Q: The target is a bacterial EthD domain-containing protein: MTIRVAVCYGQPDDPAAFDEHYERVHIPLASKVPGLTGYTYSKASSLDGSAPPYYSVASLFFPDAETLRAGLTSPEMAAAAGDVPNFATGGATLFTHEEVSVLDVG

The starting binder is an antibody Fv: VH: QVQLQESGPGLVKPSQTLSLTCSFSGFSLSTPGTIVGWIRQPSGKGLEWLAHIWWDGYTAYNPSLKSRLTISKDTSKNQVSLKITSVTAADTAVYFCAHVDIIIGALAYWGQGTLVTVSS VL: DIQMTQSTSSLSASVGDRVTITCRASQSIMNNLNWYQQKPGKAVKLLIYYASNLQSGVPSRFSGSGSGTDYTLTISSLQQEDFATYFCQQLEADSWTFGQGTKLEIK

In silico complex, binder last:
Amino acid sequence: MTIRVAVCYGQPDDPAAFDEHYERVHIPLASKVPGLTGYTYSKASSLDGSAPPYYSVASLFFPDAETLRAGLTSPEMAAAAGDVPNFATGGATLFTHEEVSVLDVG
Amino acid sequence: QVQLQESGPGLVKPSQTLSLTCSFSGFSLSTPGTIVGWIRQPSGKGLEWLAHIWWDGYTAYNPSLKSRLTISKDTSKNQVSLKITSVTAADTAVYFCAHVDIIIGALAYWGQGTLVTVSS
Amino acid sequence: DIQMTQSTSSLSASVGDRVTITCRASQSIMNNLNWYQQKPGKAVKLLIYYASNLQSGVPSRFSGSGSGTDYTLTISSLQQEDFATYFCQQLEADSWTFGQGTKLEIK
Repeated sequence: MTIRVAVCYGQPDDPAAFDEHYERVHIPLASKVPGLTGYTYSKASSLDGSAPPYYSVASLFFPDAETLRAGLTSPEMAAAAGDVPNFATGGATLFTHEEVSVLDVG
Repeated sequence: QVQLQESGPGLVKPSQTLSLTCSFSGFSLSTPGTIVGWIRQPSGKGLEWLAHIWWDGYTAYNPSLKSRLTISKDTSKNQVSLKITSVTAADTAVYFCAHVDIIIGALAYWGQGTLVTVSS
Repeated sequence: DIQMTQSTSSLSASVGDRVTITCRASQSIMNNLNWYQQKPGKAVKLLIYYASNLQSGVPSRFSGSGSGTDYTLTISSLQQEDFATYFCQQLEADSWTFGQGTKLEIK
């Protein structure tokens, strides 16, 4: 049963600086979190062209509760969390949920 | 907004079982990664972790007290309970429940505490 | 189990002083260390997480530092409201371990 940890970043003061630090520094730190089965990120856009509620969204995937618990309490997760203030001037909102597959087309 | 509140009996006789309840709002024990735990403080002394429980029912106990402790949850009621068997005067303390902010890895949310006195 | 030791149980200081409170872990904890403040009759308050990060709403006169096994909380210019007991803490999946506390008193 896949569990997602979502990290929604608010609009940063300097988007270019956010992107540079995130890609150069943060991704290597967060990629070391044990137990990940996937890690994705994206920049948000609204379908109607208005400002989206978040600048970017990252997803960390874990296969089960035990693996999520080990990842969340790891030194690698603490290091990644400690790096967030270095780039996320618009803040970061974290939440978790289980993925329920509705349709799997391959 | 996260809030936690402890409730307990106030006074318990030696050798009885102490039962405590933490009622909370602003988060759910159905959310993966959620943790609630119990800490106590005897008068004039330090903070002593007792036990905690994760959203999936995984539990951890202070090894020095484990044989007397039982932590449990009722997800639908937003409650976490702690039982301490065979109490003595050494169990007289203020009892706190607390919730981990998993983003920062720290106990960011504490209840106000409830005093339990074991009177011999 | 990791043990957290605050070797100083009580400290006397005056308003305006620079105060340092120390905490030692029984093994390296890679900066996974938190600091809390407790005043009599008040809720416990998180000050510092991950050794050096200030919690929202905490005055900038508080700072944390250290690495490996040795960590410190510093108050750069002590204020009247800072007289309290300070606890360090390490948080793991299987245990939450507090130091014994350091009580900061008016001299």

Where do they meet?

A: The heavy chain's CDR-H2 and the light-chain loops cover a helical stretch of the target, including Arg69, Thr73 and Ala78, while CDR-H1 and CDR-H3 reach the strand carrying Leu94 and Thr96. Binder residues take H: for heavy or L: for light, target residues have no prefix, and each chain is numbered sequentially. All structures and binding effects here are computed estimates, not measurements.

Q: Does H:Tyr58→Arg strengthen the binder's hold on the target?

A: No, predicted binding gets weaker. The CDR-H2 tyrosine rests against Arg69, so another positive charge may be repelled, though this design cannot be placed reliably. The starting design remains the current lead.

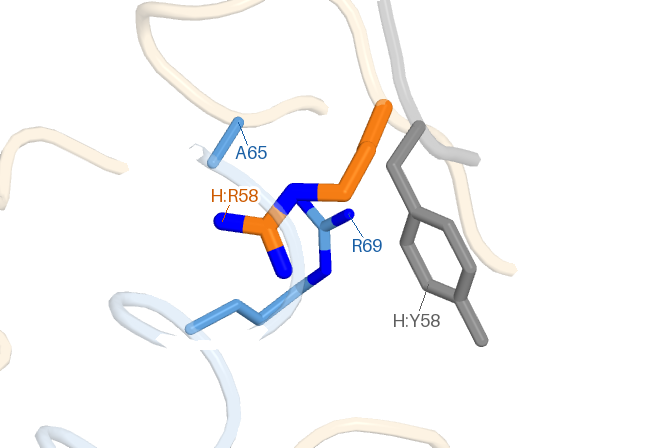
H:Tyr58→Arg overlaid on the earlier pose, with the old side chain gray, the new one orange, and target residues Ala65 and Arg69 blue. Only one of the repeated predictions is pictured each time, with dashes for its possible hydrogen bonds; the text counts only contacts that most of the models share.

Q: Is H:Pro32→Arg with H:Ile103→Pro worth it?

A: Probably not; binding is predicted to fall. H:Pro32 nestles against Ile3, Thr96 and His97, with a backbone hydrogen bond to Thr96, while H:Ile103 touches Leu94. Arginine could crowd the strands, or proline could distort CDR-H3, but the new pose is uncertain and neither can be singled out.

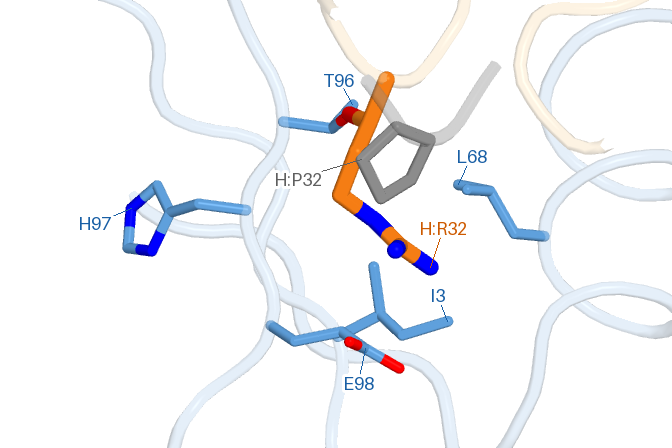
H:Pro32→Arg beside Ile3, Thr96 and His97.

Q: Is H:Trp54→Leu with L:Tyr50→Met an upgrade or a downgrade?

A: A predicted downgrade. The tryptophan lies against Arg69 and Thr73, and the tyrosine covers Ala78, Ala79 and Gly82. Broad rings may cover these helical surfaces better than leucine or methionine can, although there is no dependable pose to show which loss matters.

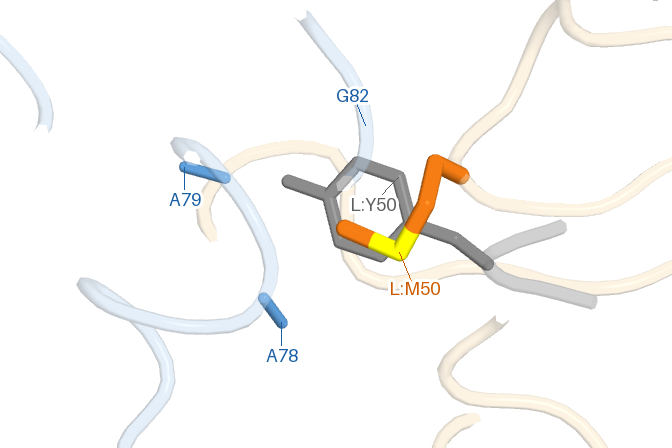
L:Tyr50→Met beside Ala78, Ala79 and Gly82.

Q: What does H:Ile103→Glu do to binding?

A: Improvement, and the predicted gain is large. Isoleucine only leans on Leu94, whereas glutamate touches Thr93 too and hydrogen-bonds to the Leu94 backbone. That may anchor CDR-H3 to the strand in a way a hydrocarbon side chain cannot. Elsewhere, H:Trp54 reaches Leu72 and L:Asn32 meets Ala78, while L:Ala93 eases off Thr73. This design becomes the current lead.

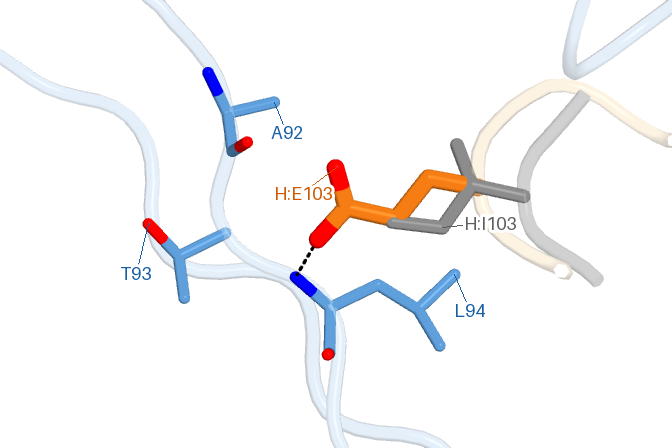
H:Ile103→Glu beside Ala92, Thr93 and Leu94.

Q: Does H:Trp54→His tighten the hold?

A: No, modelled binding gets much weaker. Tryptophan now spans Arg69, Leu72 and Thr73. Histidine's smaller, more polar ring probably cannot cover both the arginine and the hydrophobic leucine, though no trustworthy pose emerges to check this.

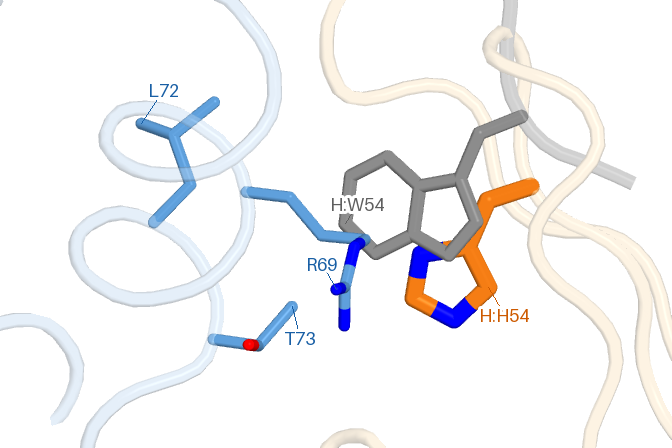
H:Trp54→His beside Arg69, Leu72 and Thr73.

Q: What about H:Glu103→Thr with L:Asn53→Lys? Worth it?

A: Probably not; binding is predicted to fall steeply. In the current lead, both side chains hydrogen-bond to the target's backbone, H:Glu103 at Leu94 and L:Asn53 at Gly82. Threonine may be too short and lysine too long to do likewise, but the placement is unresolved and their effects cannot be separated.

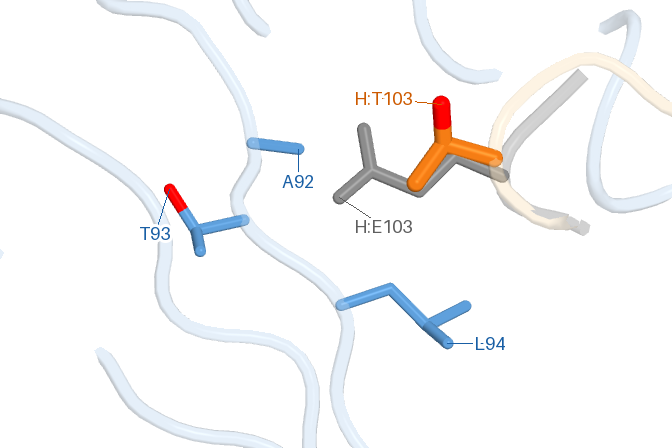
H:Glu103→Thr overlaid on the earlier pose, beside Ala92, Thr93 and Leu94.

Q: Upgrade or downgrade for L:Asn32→Pro with L:Asp94→Gly?

A: A large downgrade in predicted binding. Proline still touches Ala78, but glycine gives up the aspartate's contact with Thr73. L:Tyr50 shifts from Ala79 to Ala81 and L:Ala93 regains Thr73, while H:Trp54 loses Leu72 and L:Asn53 loses its bond to Gly82. Stiffening one loop and loosening another may reseat the binder, though either substitution could be responsible.

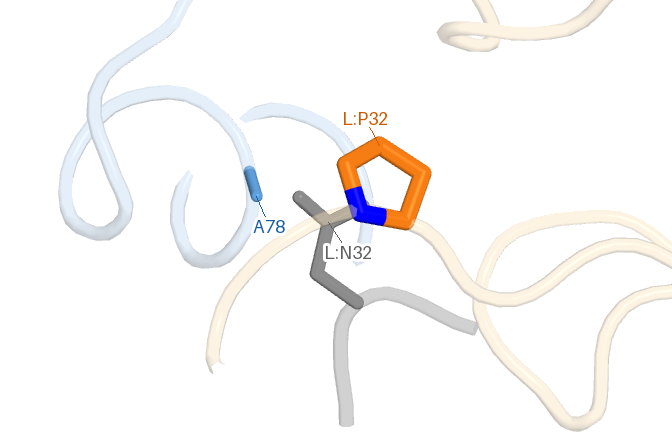
L:Asn32→Pro beside Ala78.

Q: What verdict describes H:Glu103→Ala with L:Ala93→Glu?

A: Improvement, as modelled. H:Ala103 still touches Leu94 but gives up Thr93 and the hydrogen bond. In CDR-L3, an alanine that grazes Thr73 becomes a glutamate that presses against Thr73 and Arg69, forming a salt bridge with the latter. H:Trp55 also gains Arg69, while H:Trp54 loses Leu72. The charge pair may outweigh the lost bond, but neither substitution is tested alone. Both pass into the current lead.

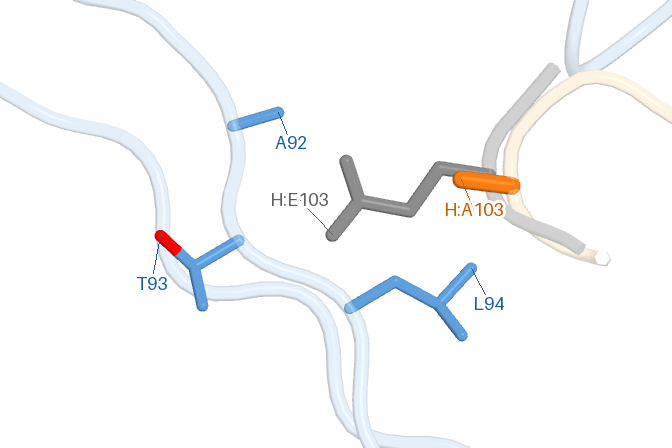
H:Glu103→Ala beside Ala92, Thr93 and Leu94.

Q: Does L:Glu92→Leu strengthen binding?

A: No, it is expected to weaken. The glutamate only brushes Thr73, and leucine finds a hydrophobic partner in Pro75. H:Trp54 regains Leu72, but H:Trp55 and L:Glu93 both let go of Arg69, salt bridge included. The new packing seems not to repay those losses.

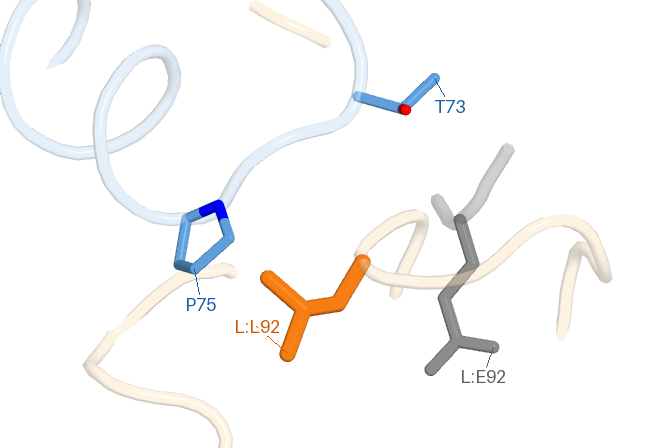
L:Glu92→Leu beside Thr73 and Pro75, with the earlier binder overlaid on the new pose.

Q: Is H:Ile35→Arg worth making?

A: Probably, yes. A gain in binding is predicted. This CDR-H1 isoleucine has no lasting contact with the target, while the longer arginine just reaches Leu72 and Thr73. H:Trp54 recovers Leu72, although L:Glu93 loses its packing and salt bridge with Arg69. A closer fit around Leu72 may help, but such light contacts do not fully explain the gain. This is now the current lead.

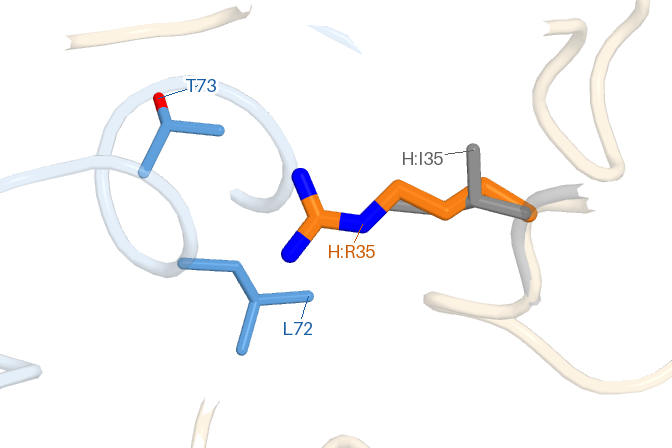
H:Ile35→Arg beside Leu72 and Thr73.

Q: Is H:Ile104→Leu an upgrade or a downgrade?

A: Neither; the prediction is a sideways move. Isoleucine skims Ala81 and leucine makes no consistent contact, so little seems at stake. The current lead keeps isoleucine.

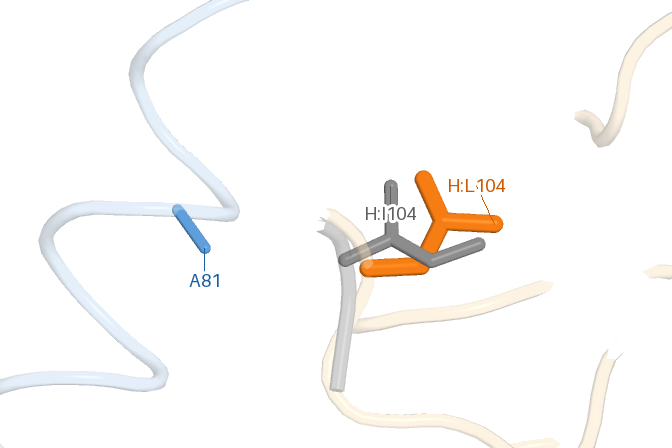
H:Ile104→Leu beside Ala81.

Q: What is the effect of H:Tyr58→Thr?

A: None, to judge by predicted binding. Threonine keeps the contact with Arg69 and adds a hydrogen bond to it, and H:Asp56 settles against that arginine too. These may offset the missing ring, but the substitution is not carried forward.

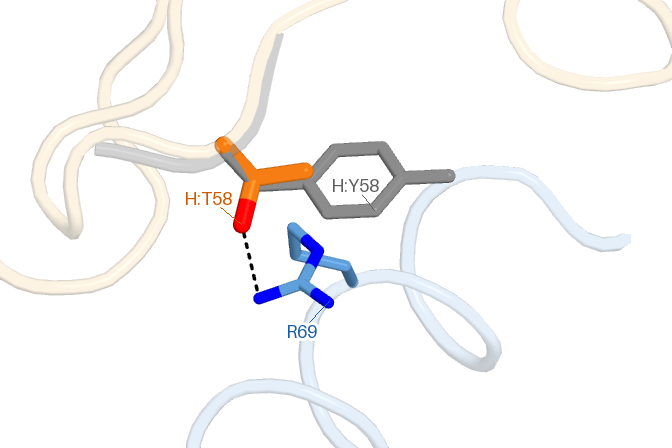
H:Tyr58→Thr beside Arg69.

Q: Does H:Arg35→Thr with L:Glu93→Pro improve the grip?

A: No, computed binding gets weaker. Threonine lacks the arginine's reach to Leu72 and Thr73. Proline lies against Arg69 and Thr73 but loses the glutamate's backbone hydrogen bond to Thr73, perhaps because it has no amide hydrogen. L:Asn32 gains Pro75 and a bond to the Thr73 backbone, while H:Trp54 loses Leu72 and H:Trp55 loses Arg69. Either substitution could account for the decline.

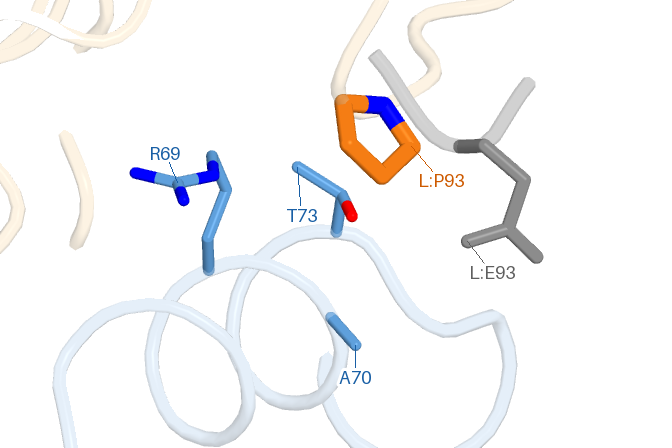
L:Glu93→Pro beside Arg69, Ala70 and Thr73, with the earlier binder overlaid on the new pose.

Q: Would H:Tyr58→Phe be worthwhile?

A: Not for binding; no real change is expected. Phenylalanine rests on Arg69 as tyrosine does, suggesting that the hydroxyl adds little. Tyrosine stays.

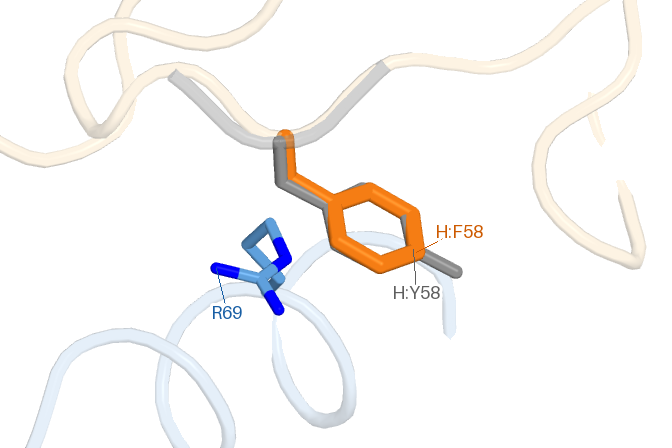
H:Tyr58→Phe beside Arg69.

Q: Is L:Glu93→Arg a step up or down?

A: Neither; predicted binding stays about level. The backbone hydrogen bond to Thr73 gives way to a faint touch. Reversing the charge may cost little because the current lead already lacks this position's salt bridge with Arg69. Glutamate is retained.

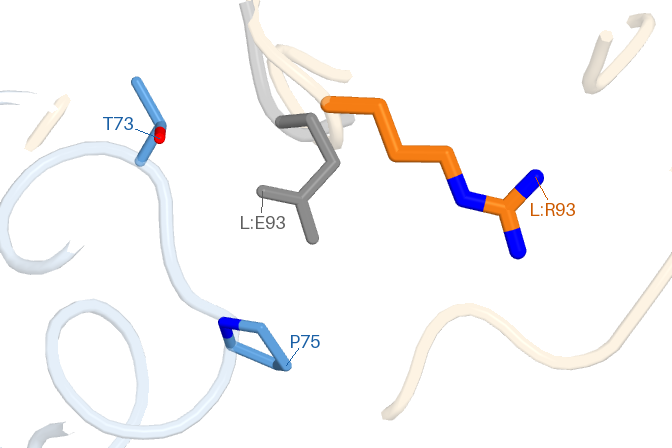
L:Glu93→Arg beside Thr73 and Pro75.

Q: Which design ranks best overall?

A: The one carrying H:Ile35→Arg, H:Ile103→Ala and L:Ala93→Glu relative to the start, with far better predicted binding: VH: QVQLQESGPGLVKPSQTLSLTCSFSGFSLSTPGTRVGWIRQPSGKGLEWLAHIWWDGYTAYNPSLKSRLTISKDTSKNQVSLKITSVTAADTAVYFCAHVDIAIGALAYWGQGTLVTVSS VL: DIQMTQSTSSLSASVGDRVTITCRASQSIMNNLNWYQQKPGKAVKLLIYYASNLQSGVPSRFSGSGSGTDYTLTISSLQQEDFATYFCQQLEEDSWTFGQGTKLEIK

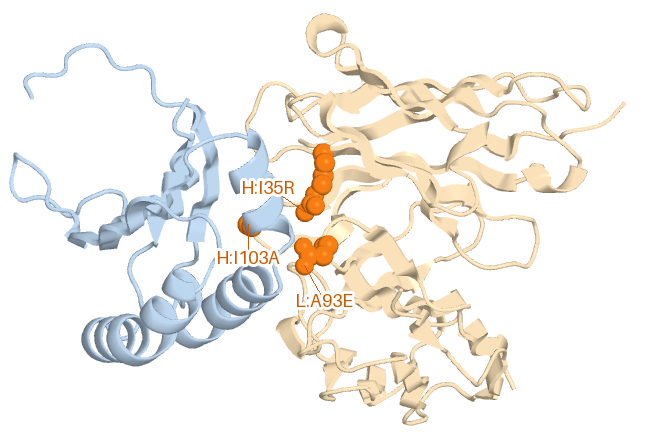
The whole final complex, with the target pale blue, the binder pale orange and side chains that differ from the start as orange spheres.

Q: What does this target want from a binder?

A: The predictions favor a broad aromatic ring at H:Trp54, across Arg69, Leu72 and Thr73. Around it, H:Trp55 adds packing, acidic H:Asp56 pairs with Arg69, and long H:Arg35 is preferred to isoleucine. H:Tyr58 can give way to phenylalanine or threonine.

On the strands, the best design keeps compact H:Pro32 against Thr96 and hydrophobic H:Ile102 between Leu72 and Leu94. At H:103, glutamate far outranks isoleucine, and alanine serves when paired with L:Glu93. The light chain supplies the L:Tyr50 ring over small helix residues, plus hydrogen bonds from L:Asn53 to Gly82 and from the L:Glu93 backbone to Thr73.

The predictions disfavor shrinking H:Trp54, arginine at H:58 and leucine at L:92. Every design that adds a loop proline also ranks lower, though each carries another substitution that may share the blame.